# Minibinder edits against a NADAR domain-containing protein

The target is a NADAR domain-containing protein from Micromonospora sp. CB01531.

Target sequence: MVNHHKVIINSFTGEYSFLSNFYQRSFVLWGIEFPTAEHAFQAGKTLDMDERRLIAAVLTPGFAKSMGRQVLLRPYWNEFYRYEVMEEVLQAKFSDPDLLARLEATAPSLLIEGNTWGDQTWGVSRGQGHNLLGWMLMRIRDDVATG

Starting binder: MTLAEKALKRKFPDEEELEKKAEKNAEAFLNDPDMTEERIRKAVEFRAAGLFFEIMMSSVDEDEEIDEEEFKELYFEEFVKAFKEVVKERKKKQ

Here is the predicted structure of the unmutated complex.
């Protein structure tokens, strides 16, 4: 459980920056090459492939986030699709064998996306949050389906 | 009452938030032809995991571990109860 992890990684910076959605490592999802997981997540807010390609083309994940606030948002985004999209994005990012090996090497540490910008859905900010990014990363790392 | 049952009641003392989530999910199930019970189940699991983590982060008074799988199952059962009630009510109006 959370309180029984021997080591806690609570900042996705430095040697752990590869865990951040802002990490610069491209991958293909939906037939589009995305520079970062954040680009892909923001593009997943819309079903419009032209909007997705525009988001993939911007220089920084911060610009991608800004563009993501402007797309034609797919229905039920907050209720369903953001979870599926984040899972798809992370699965695609960590299909890279080098990144997957680095992720696996963090076991059995607890992964917490600690942040100062107030994201309490995907991470923890000011001691509170659901840490869904960390949870999904640990599920990929620990691959519950392997026997 | 198990520790997981107590934790769930503490987070949703009047169950209003759970019912609001169930209502939105029922609406999606009825109106989105691509939405299935399995996709809803998966989304609910993510929410339960997030809630569990938040409770564990704030549980300074808990001397014993809360069983994560039990908590997620209980959350899912309460969600399904509310979800089915909303679906039933919506079908009666049609």
């Amino acid at each position: 459980m959370v309180n029984h992890h021997k080591v806690i990684i609570n900042s996705f910076t430095g040697e752990y920056s590869f865990l951040s959605n802002f990490y610069q490592r491209s991958f293909v999802l939906w037939g589009i090459e995305f520079p970062t997981a954040e680009h892909a997540f923001q593009a997943g807010k819309t079903l419009d492939m032209d909007e997705r390609r525009l988001i993939a083309a911007v220089l920084t994940p911060g610009f991608a986030k800004s563009m993501g606030r402007q797309v034609l948002l797919r229905p039920y985004w907050n209720e369903f699709y953001r979870y599926e999209v984040m899972e798809e994005v992370l699965q695609a990012k960590f299909s890279d064998p080098d990144l997957l090996a680095r992720l696996e090497a963090t076991a059995p540490s607890l992964l917490i996306e600690g942040n100062t910008w107030g994201d309490q859905t995907w991470g923890v900010s000011r001691g509170q949050g659901h840490n869904l990014l960390g949870w999904m990363l640990m599920r990929i790392r620990d691959d519950v389906a392997t026997g | 009452m198990t520790l997981a049952e107590k934790a769930l009641k503490r987070k949703f003392p009047d169950e209003e938030e759970l019912e609001k989530k169930a209502e939105k999910n029922a609406e999606a199930f009825l109106n989105d032809p691509d939405m299935t019970e399995e996709r809803i189940r998966k989304a609910v699991e993510f929410r339960a995991a997030g809630l569990f983590f938040e409770i564990m982060m704030s549980s300074v008074d808990e001397d014993e571990e809360i069983d994560e799988e039990e908590f997620k199952e209980l959350y899912f059962e309460e969600f399904v109860k509310a979800f089915k009630e909303v679906v039933k009510e919506r079908k009666k109006k049609q």

All structures and outcomes here are computed predictions, untested by experiment.

## Helix 2, helix 3 and the connecting loop

Binder Lys24 touches target Glu79, and binder Asn25 touches target Phe80. Would Lys24Leu/Asn25Gln impair predicted recognition?

No, it stays steady, and the start remains the working design. Neither new residue keeps a lasting contact, suggesting the old ones contribute little.

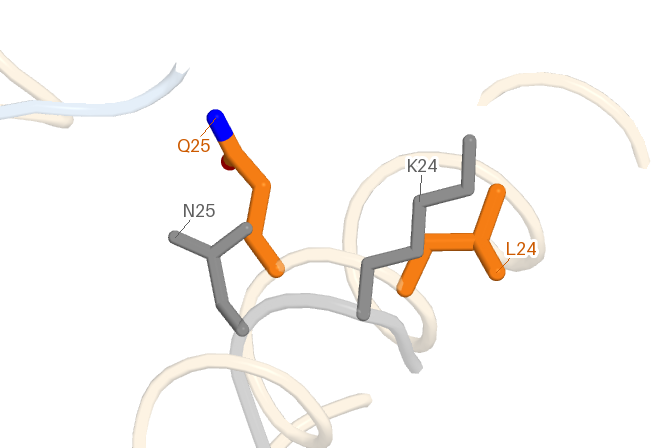
Lys24Leu/Asn25Gln, old binder overlaid on the new pose, with old side chains gray and new ones orange; target residues, blue in close-ups, are too distant to appear. Dashes in these pictures mark polar contacts in a single prediction; the text goes by what most predictions agree on, which may be fewer bonds.

Binder Asn31 grazes target Tyr76, and binder Ile40 rests on target Phe80. With Asn31Ile/Ile40Trp, is modelled binding tightened or loosened?

Seemingly neither, so the edits are dropped. Ile31 settles against Tyr76, but Trp40 only brushes Phe80, which also loses binder Ala28. The changes may cancel.

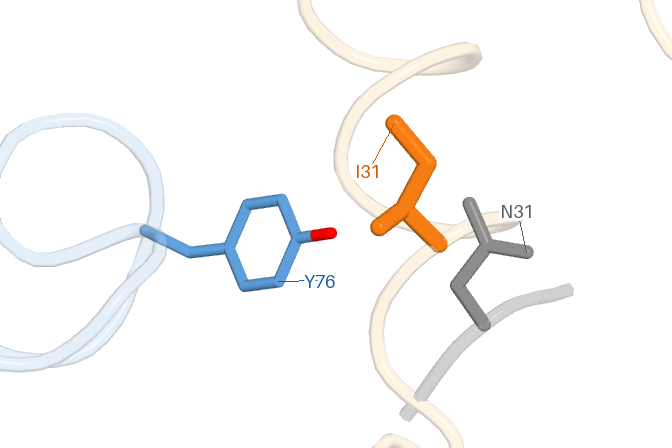
Asn31Ile beside target Tyr76.

Binder Ile40 meets target Phe80, binder Phe46 sits among target Tyr83, Glu87, Trp135 and Met136, and binder Phe52 has no stable partner. Is Ile40Arg/Phe46Glu/Phe52Lys a predicted gain, loss or wash?

A large loss, with no reliable placement of the binder. Putting a carboxylate in Phe46's largely nonpolar site, beside acidic Glu87, is a plausible cause, though any of these new charges could contribute.

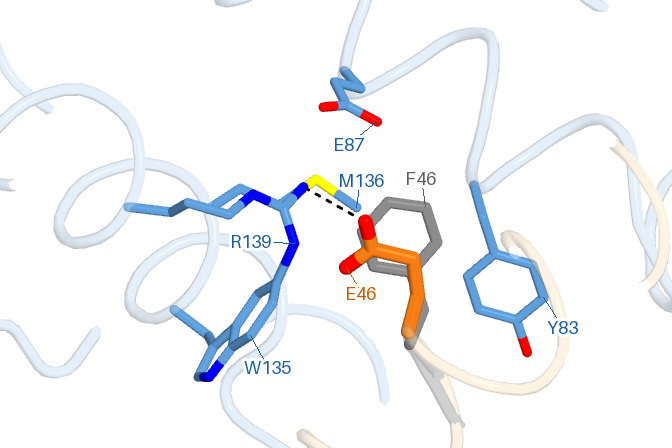
Phe46Glu with target Tyr83, Glu87, Trp135, Met136 and Arg139.

Binder Asn25 contacts target Phe80, binder Lys72 skims target Trp135, and binder Ile66 holds nothing. Is expected binding up, down or flat after Asn25Thr/Ile66Ala/Lys72Gly?

Flat, and the start is retained. Thr25 still meets Phe80, while Ala66 and Gly72 stay clear of the target. These positions appear tolerant.

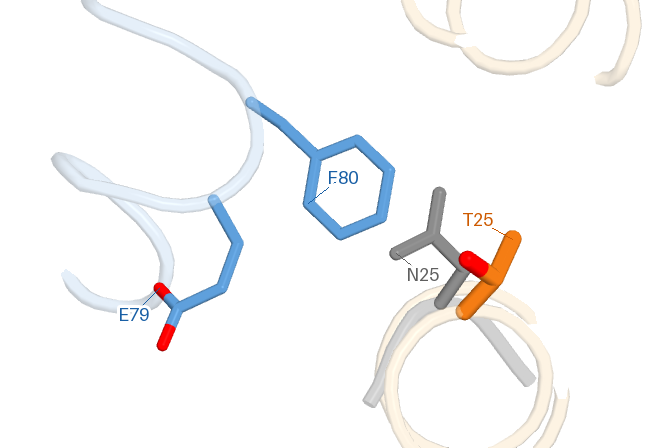
Asn25Thr near target Glu79 and Phe80.

Binder Asp32, in the loop, hydrogen-bonds to target Tyr81. Which way does Asp32Leu move predicted binding?

Up, and this becomes the working design. Leu32 nestles against target Tyr76, Phe80 and Tyr81, although some helix 2 contacts fade. Covering these aromatic rings with a nonpolar side chain is probably worth more than the hydrogen bond.

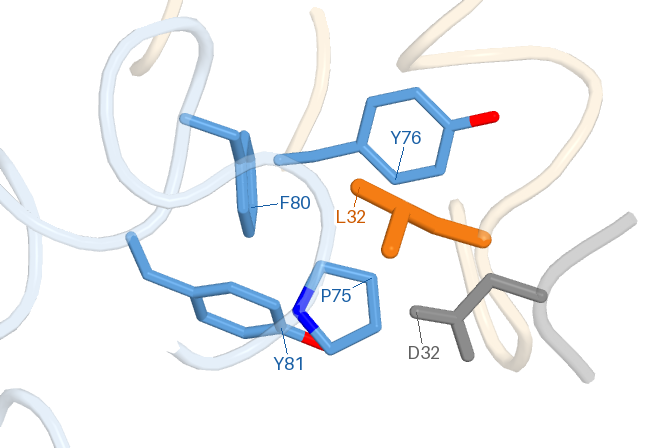
Asp32Leu with target Pro75, Tyr76, Phe80 and Tyr81.

## Helix 3 and its neighbors

Binder Lys42 forms a salt bridge with target Glu87, close to target Arg139. Binder Leu51 has no regular contact, and binder Glu65 touches target Met1. True or false: Lys42Arg/Leu51Glu/Glu65Leu is predicted to bind less tightly than the working design?

False; it is predicted to bind more tightly, and all three edits carry forward. Arg42 keeps the bridge, Glu51 brushes target His130, and Leu65 leaves Met1. Binder Glu54 gains a hydrogen bond to the backbone of target Gly129. Better seating of helix 3 may explain the gain, but no single edit can be credited.

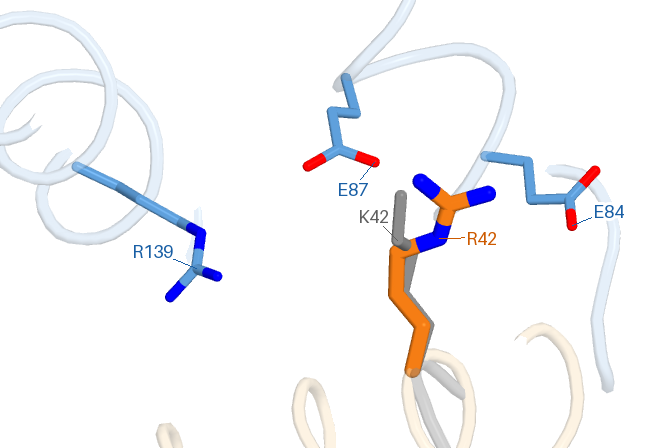
Lys42Arg with target Glu84, Glu87 and Arg139.

Binder Leu32 covers the target's aromatic cluster, binder Phe53 lies against target Ile112, Val124, His130 and Asn131, and binder Glu54 bonds to target Gly129. Would Leu32Gln/Phe53Met/Glu54Lys impair modelled recognition?

Yes, and the pose shifts. Gln32 keeps only target Tyr76, Met53 trades Ile112 and Val124 for target Trp135, and Lys54 loses the hydrogen bond. Each could cost something.

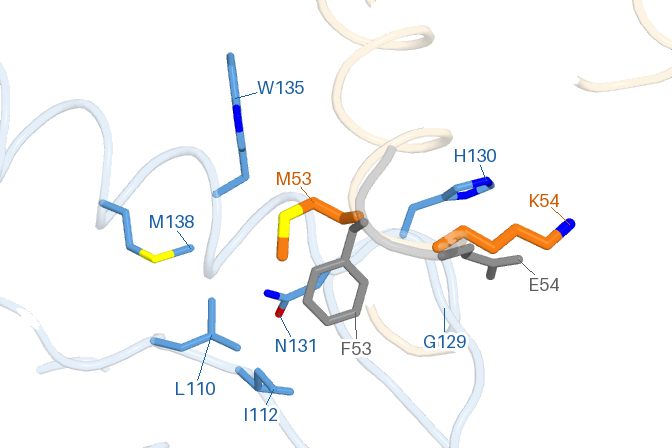
Phe53Met/Glu54Lys near target Ile112, Gly129, His130, Asn131 and Trp135.

Binder Gly50 lightly contacts target His130 and Leu132, while binder Glu54 lies along target Gly129 and His130. Does Gly50His/Glu54Thr tighten or loosen predicted binding?

It loosens it greatly, by the look of it, and no trustworthy complex emerges. Histidine may crowd a spot where glycine lets the helix approach, and threonine may be too short to reach Gly129.

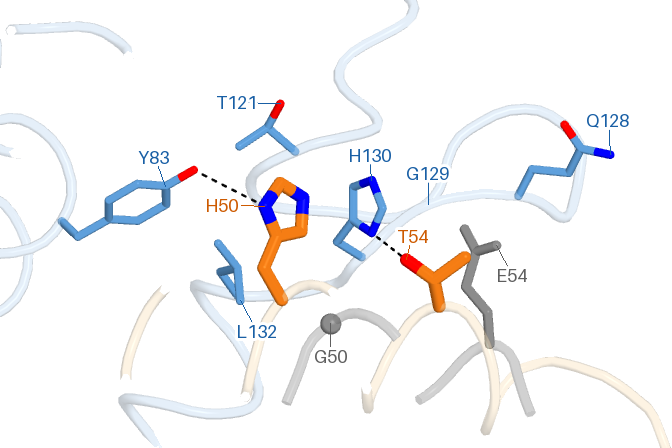
Gly50His/Glu54Thr near target Tyr83, Gly129, His130 and Leu132.

Binder Glu27 leans on target Tyr76, and binder Phe53 occupies the site by target Ile112 and Val124. Is Glu27Phe/Phe53Trp a computed gain, loss or wash?

A heavy loss. Phe27 hardly reaches Tyr76. Trp53 picks up target Leu110 but loses Val124, and binder Met56 comes off Leu110. The larger ring may fit poorly, though it is not tested alone.

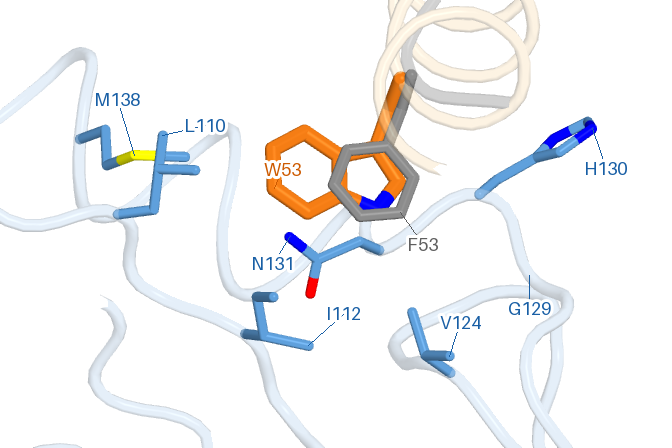
Phe53Trp with target Leu110, Ile112, Val124, His130 and Asn131.

Binder Arg42 pairs with target Glu87, and binder Phe53 reaches target Ile112 and Val124. Up, down or flat for predicted binding after Arg42Glu/Phe53Met?

Far down. Glu42 loses the salt bridge, and Met53 retains only target His130 and Asn131. Reversing the charge opposite an acid and giving up nonpolar contact probably both hurt.

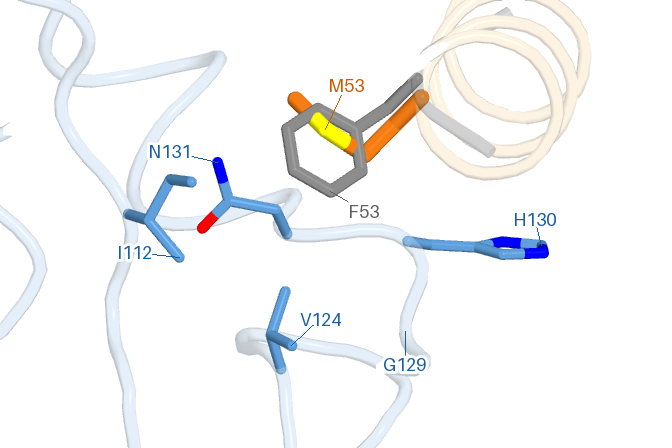
Phe53Met near target Ile112, Val124, His130 and Asn131.

Binder Lys24 touches target Glu79, binder Ala49 faces target Trp135, and binder Glu62 meets target Asn3 and His4. How does Lys24Arg/Ala49Tyr/Glu62Tyr affect expected binding?

It goes down. Tyr49 still touches Trp135, but Arg24 and Tyr62 find no lasting partners. Either the lost contacts or the bulk at 49 could be responsible.

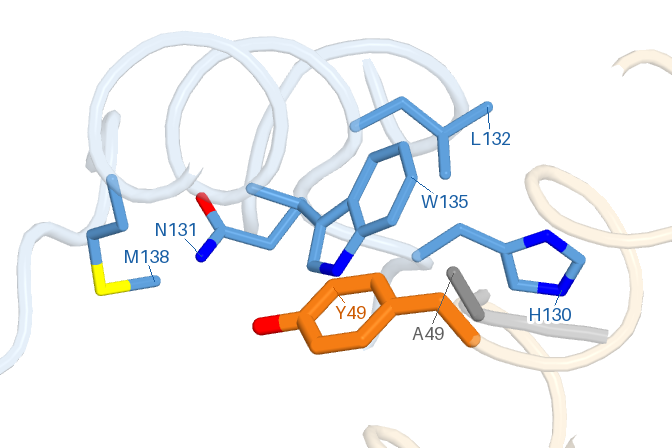
Ala49Tyr near target His130, Leu132 and Trp135.

Binder Asn31 skims target Tyr76, binder Met56 rests on target Leu110, and binder Asp61 has no consistent contact. Is it true that Asn31Lys/Met56Val/Asp61Gly should bind less tightly in the model?

True. Lys31 contacts Tyr76 and Gly61 remains free, but Val56 leaves Leu110 and merely grazes target Asn3. Binder Glu54 also loses its bond to target Gly129. Valine may lack methionine's reach.

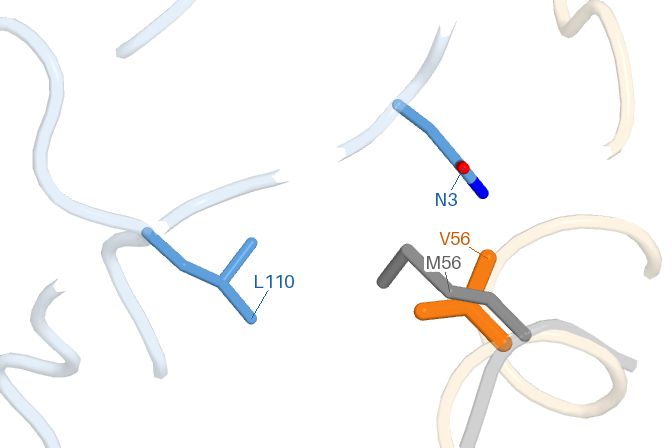
Met56Val with target Asn3 and Leu110.

Binder Glu54 touches target His130 and accepts a hydrogen bond from target Gly129's backbone. Would Glu54Phe impair predicted recognition?

It would. Phe54 spreads over target Gln128, Gly129 and His130 but cannot make that bond, and binder Met56, Met57 and Glu62 lose contacts. This loop seems to prefer a long hydrogen-bond acceptor, consistent with the lysine and threonine designs.

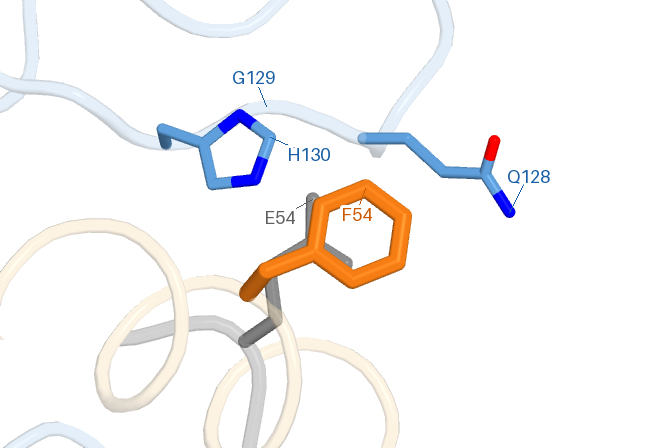
Glu54Phe against target Gln128, Gly129 and His130.

## Around Phe80, Trp135 and the target's N-terminus

Binder Asn25 brushes target Glu79, and binder Phe29 contacts target Phe80. Binder Met57 touches target Val2 and Ile112 and shares a backbone hydrogen bond with target Met1. With Asn25Leu/Phe29Glu/Met57Gln, is modelled binding tighter or looser?

Much looser, it appears. Leu25 reaches Phe80, but Glu29 and binder Leu32 both lose it. Gln57 only skims target Val124 and the loop beyond. Making nonpolar residues polar at both ends of the interface is the likely cost.

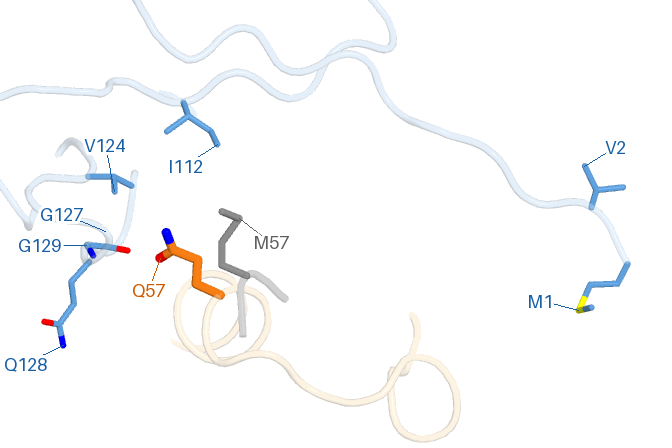
Met57Gln near target Met1, Val2, Ile112, Val124 and Gly129.

Binder Leu32 lies on target Tyr76, Phe80 and Tyr81, while binder Glu51 and Val60 graze target His130 and Met1, respectively. Is Leu32Asp/Glu51Leu/Val60Leu a predicted gain, loss or wash?

A loss. Asp32 regains the Tyr81 hydrogen bond but gives up Phe80, Leu51 meets His130, and Leu60 holds nothing. Binder Glu54 switches its bond from target Gly129 to His130. The result fits the earlier preference for leucine at 32 without isolating it.

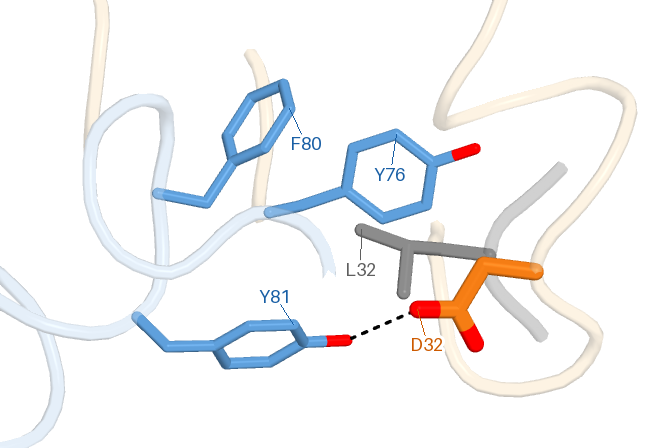
Leu32Asp with target Tyr76, Phe80 and Tyr81.

Binder Ala49 sits against target Trp135. Is expected binding up, down or flat after Ala49Ser?

Sharply down; the model no longer docks the binder convincingly. A hydroxyl buried against the ring may lack a partner, and serine is less favorable in helices. Together with the tyrosine design, this suggests a snug, nonpolar spot.

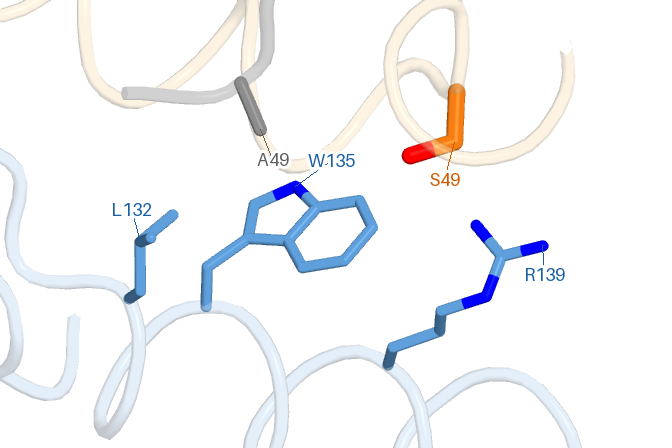
Ala49Ser, overlaid on the earlier design's pose, with target Leu132, Trp135 and Arg139.

Binder Lys24 touches target Glu79, and binder Met35 touches target Phe80. Which way does Lys24Phe/Met35Ile move predicted binding?

Up, and both edits are kept. Phe24 spans target Asn78 and Glu79, and Ile35 stays on Phe80. Binder Ala28 returns to Phe80, and binder Asn25 now bonds to Glu79's backbone as binder Arg47 lets go. The ring may seat helix 2 better than leucine or arginine does, though Ile35 could equally matter.

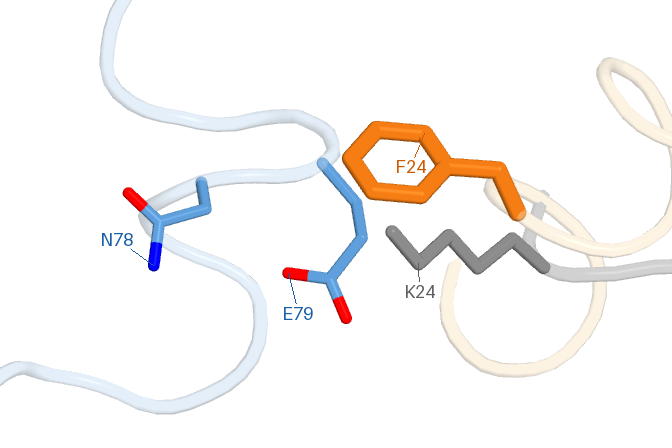
Lys24Phe against target Asn78 and Glu79.

## The whole interface

The best design carries Lys24Phe/Asp32Leu/Met35Ile/Lys42Arg/Leu51Glu/Glu65Leu. It is predicted to bind far better than the start, with a confidently modelled interface.

Final binder: MTLAEKALKRKFPDEEELEKKAEFNAEAFLNLPDITEERIRRAVEFRAAGEFFEIMMSSVDEDELIDEEEFKELYFEEFVKAFKEVVKERKKKQ

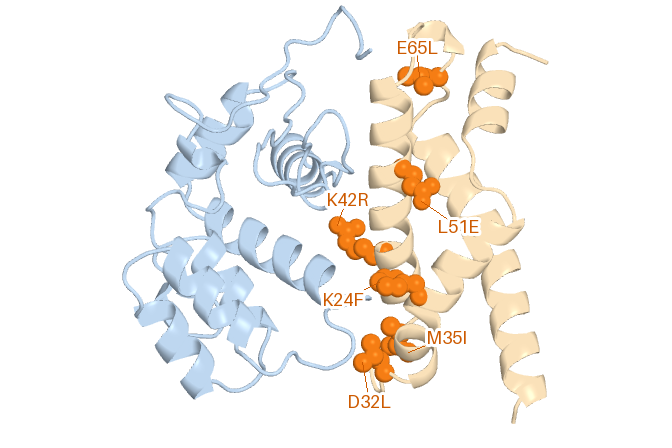
The final complex, target pale blue and binder pale orange, with side chains that differ from the start as orange spheres.

The predictions favor nonpolar cover for target Tyr76, Phe80 and Tyr81, most clearly leucine at binder position 32, supported by binder Phe29 and Ile35, with Phe24 alongside. On binder helix 3, they favor Phe46 and a small, nonpolar Ala49 against target Trp135, Phe53 by target Ile112 and Val124, and long nonpolar side chains at 56 and 57 toward target Leu110 and Ile112. They also favor a positive charge at binder 42 opposite target Glu87, and glutamate at binder 54 for target Gly129's backbone.

They argue against serine at binder 49 and phenylalanine at 54, each tested alone. Less certainly, since other edits came along, they disfavor acids at binder 29, 42 and 46, bulk at 49 and 50, and either methionine or tryptophan at 53.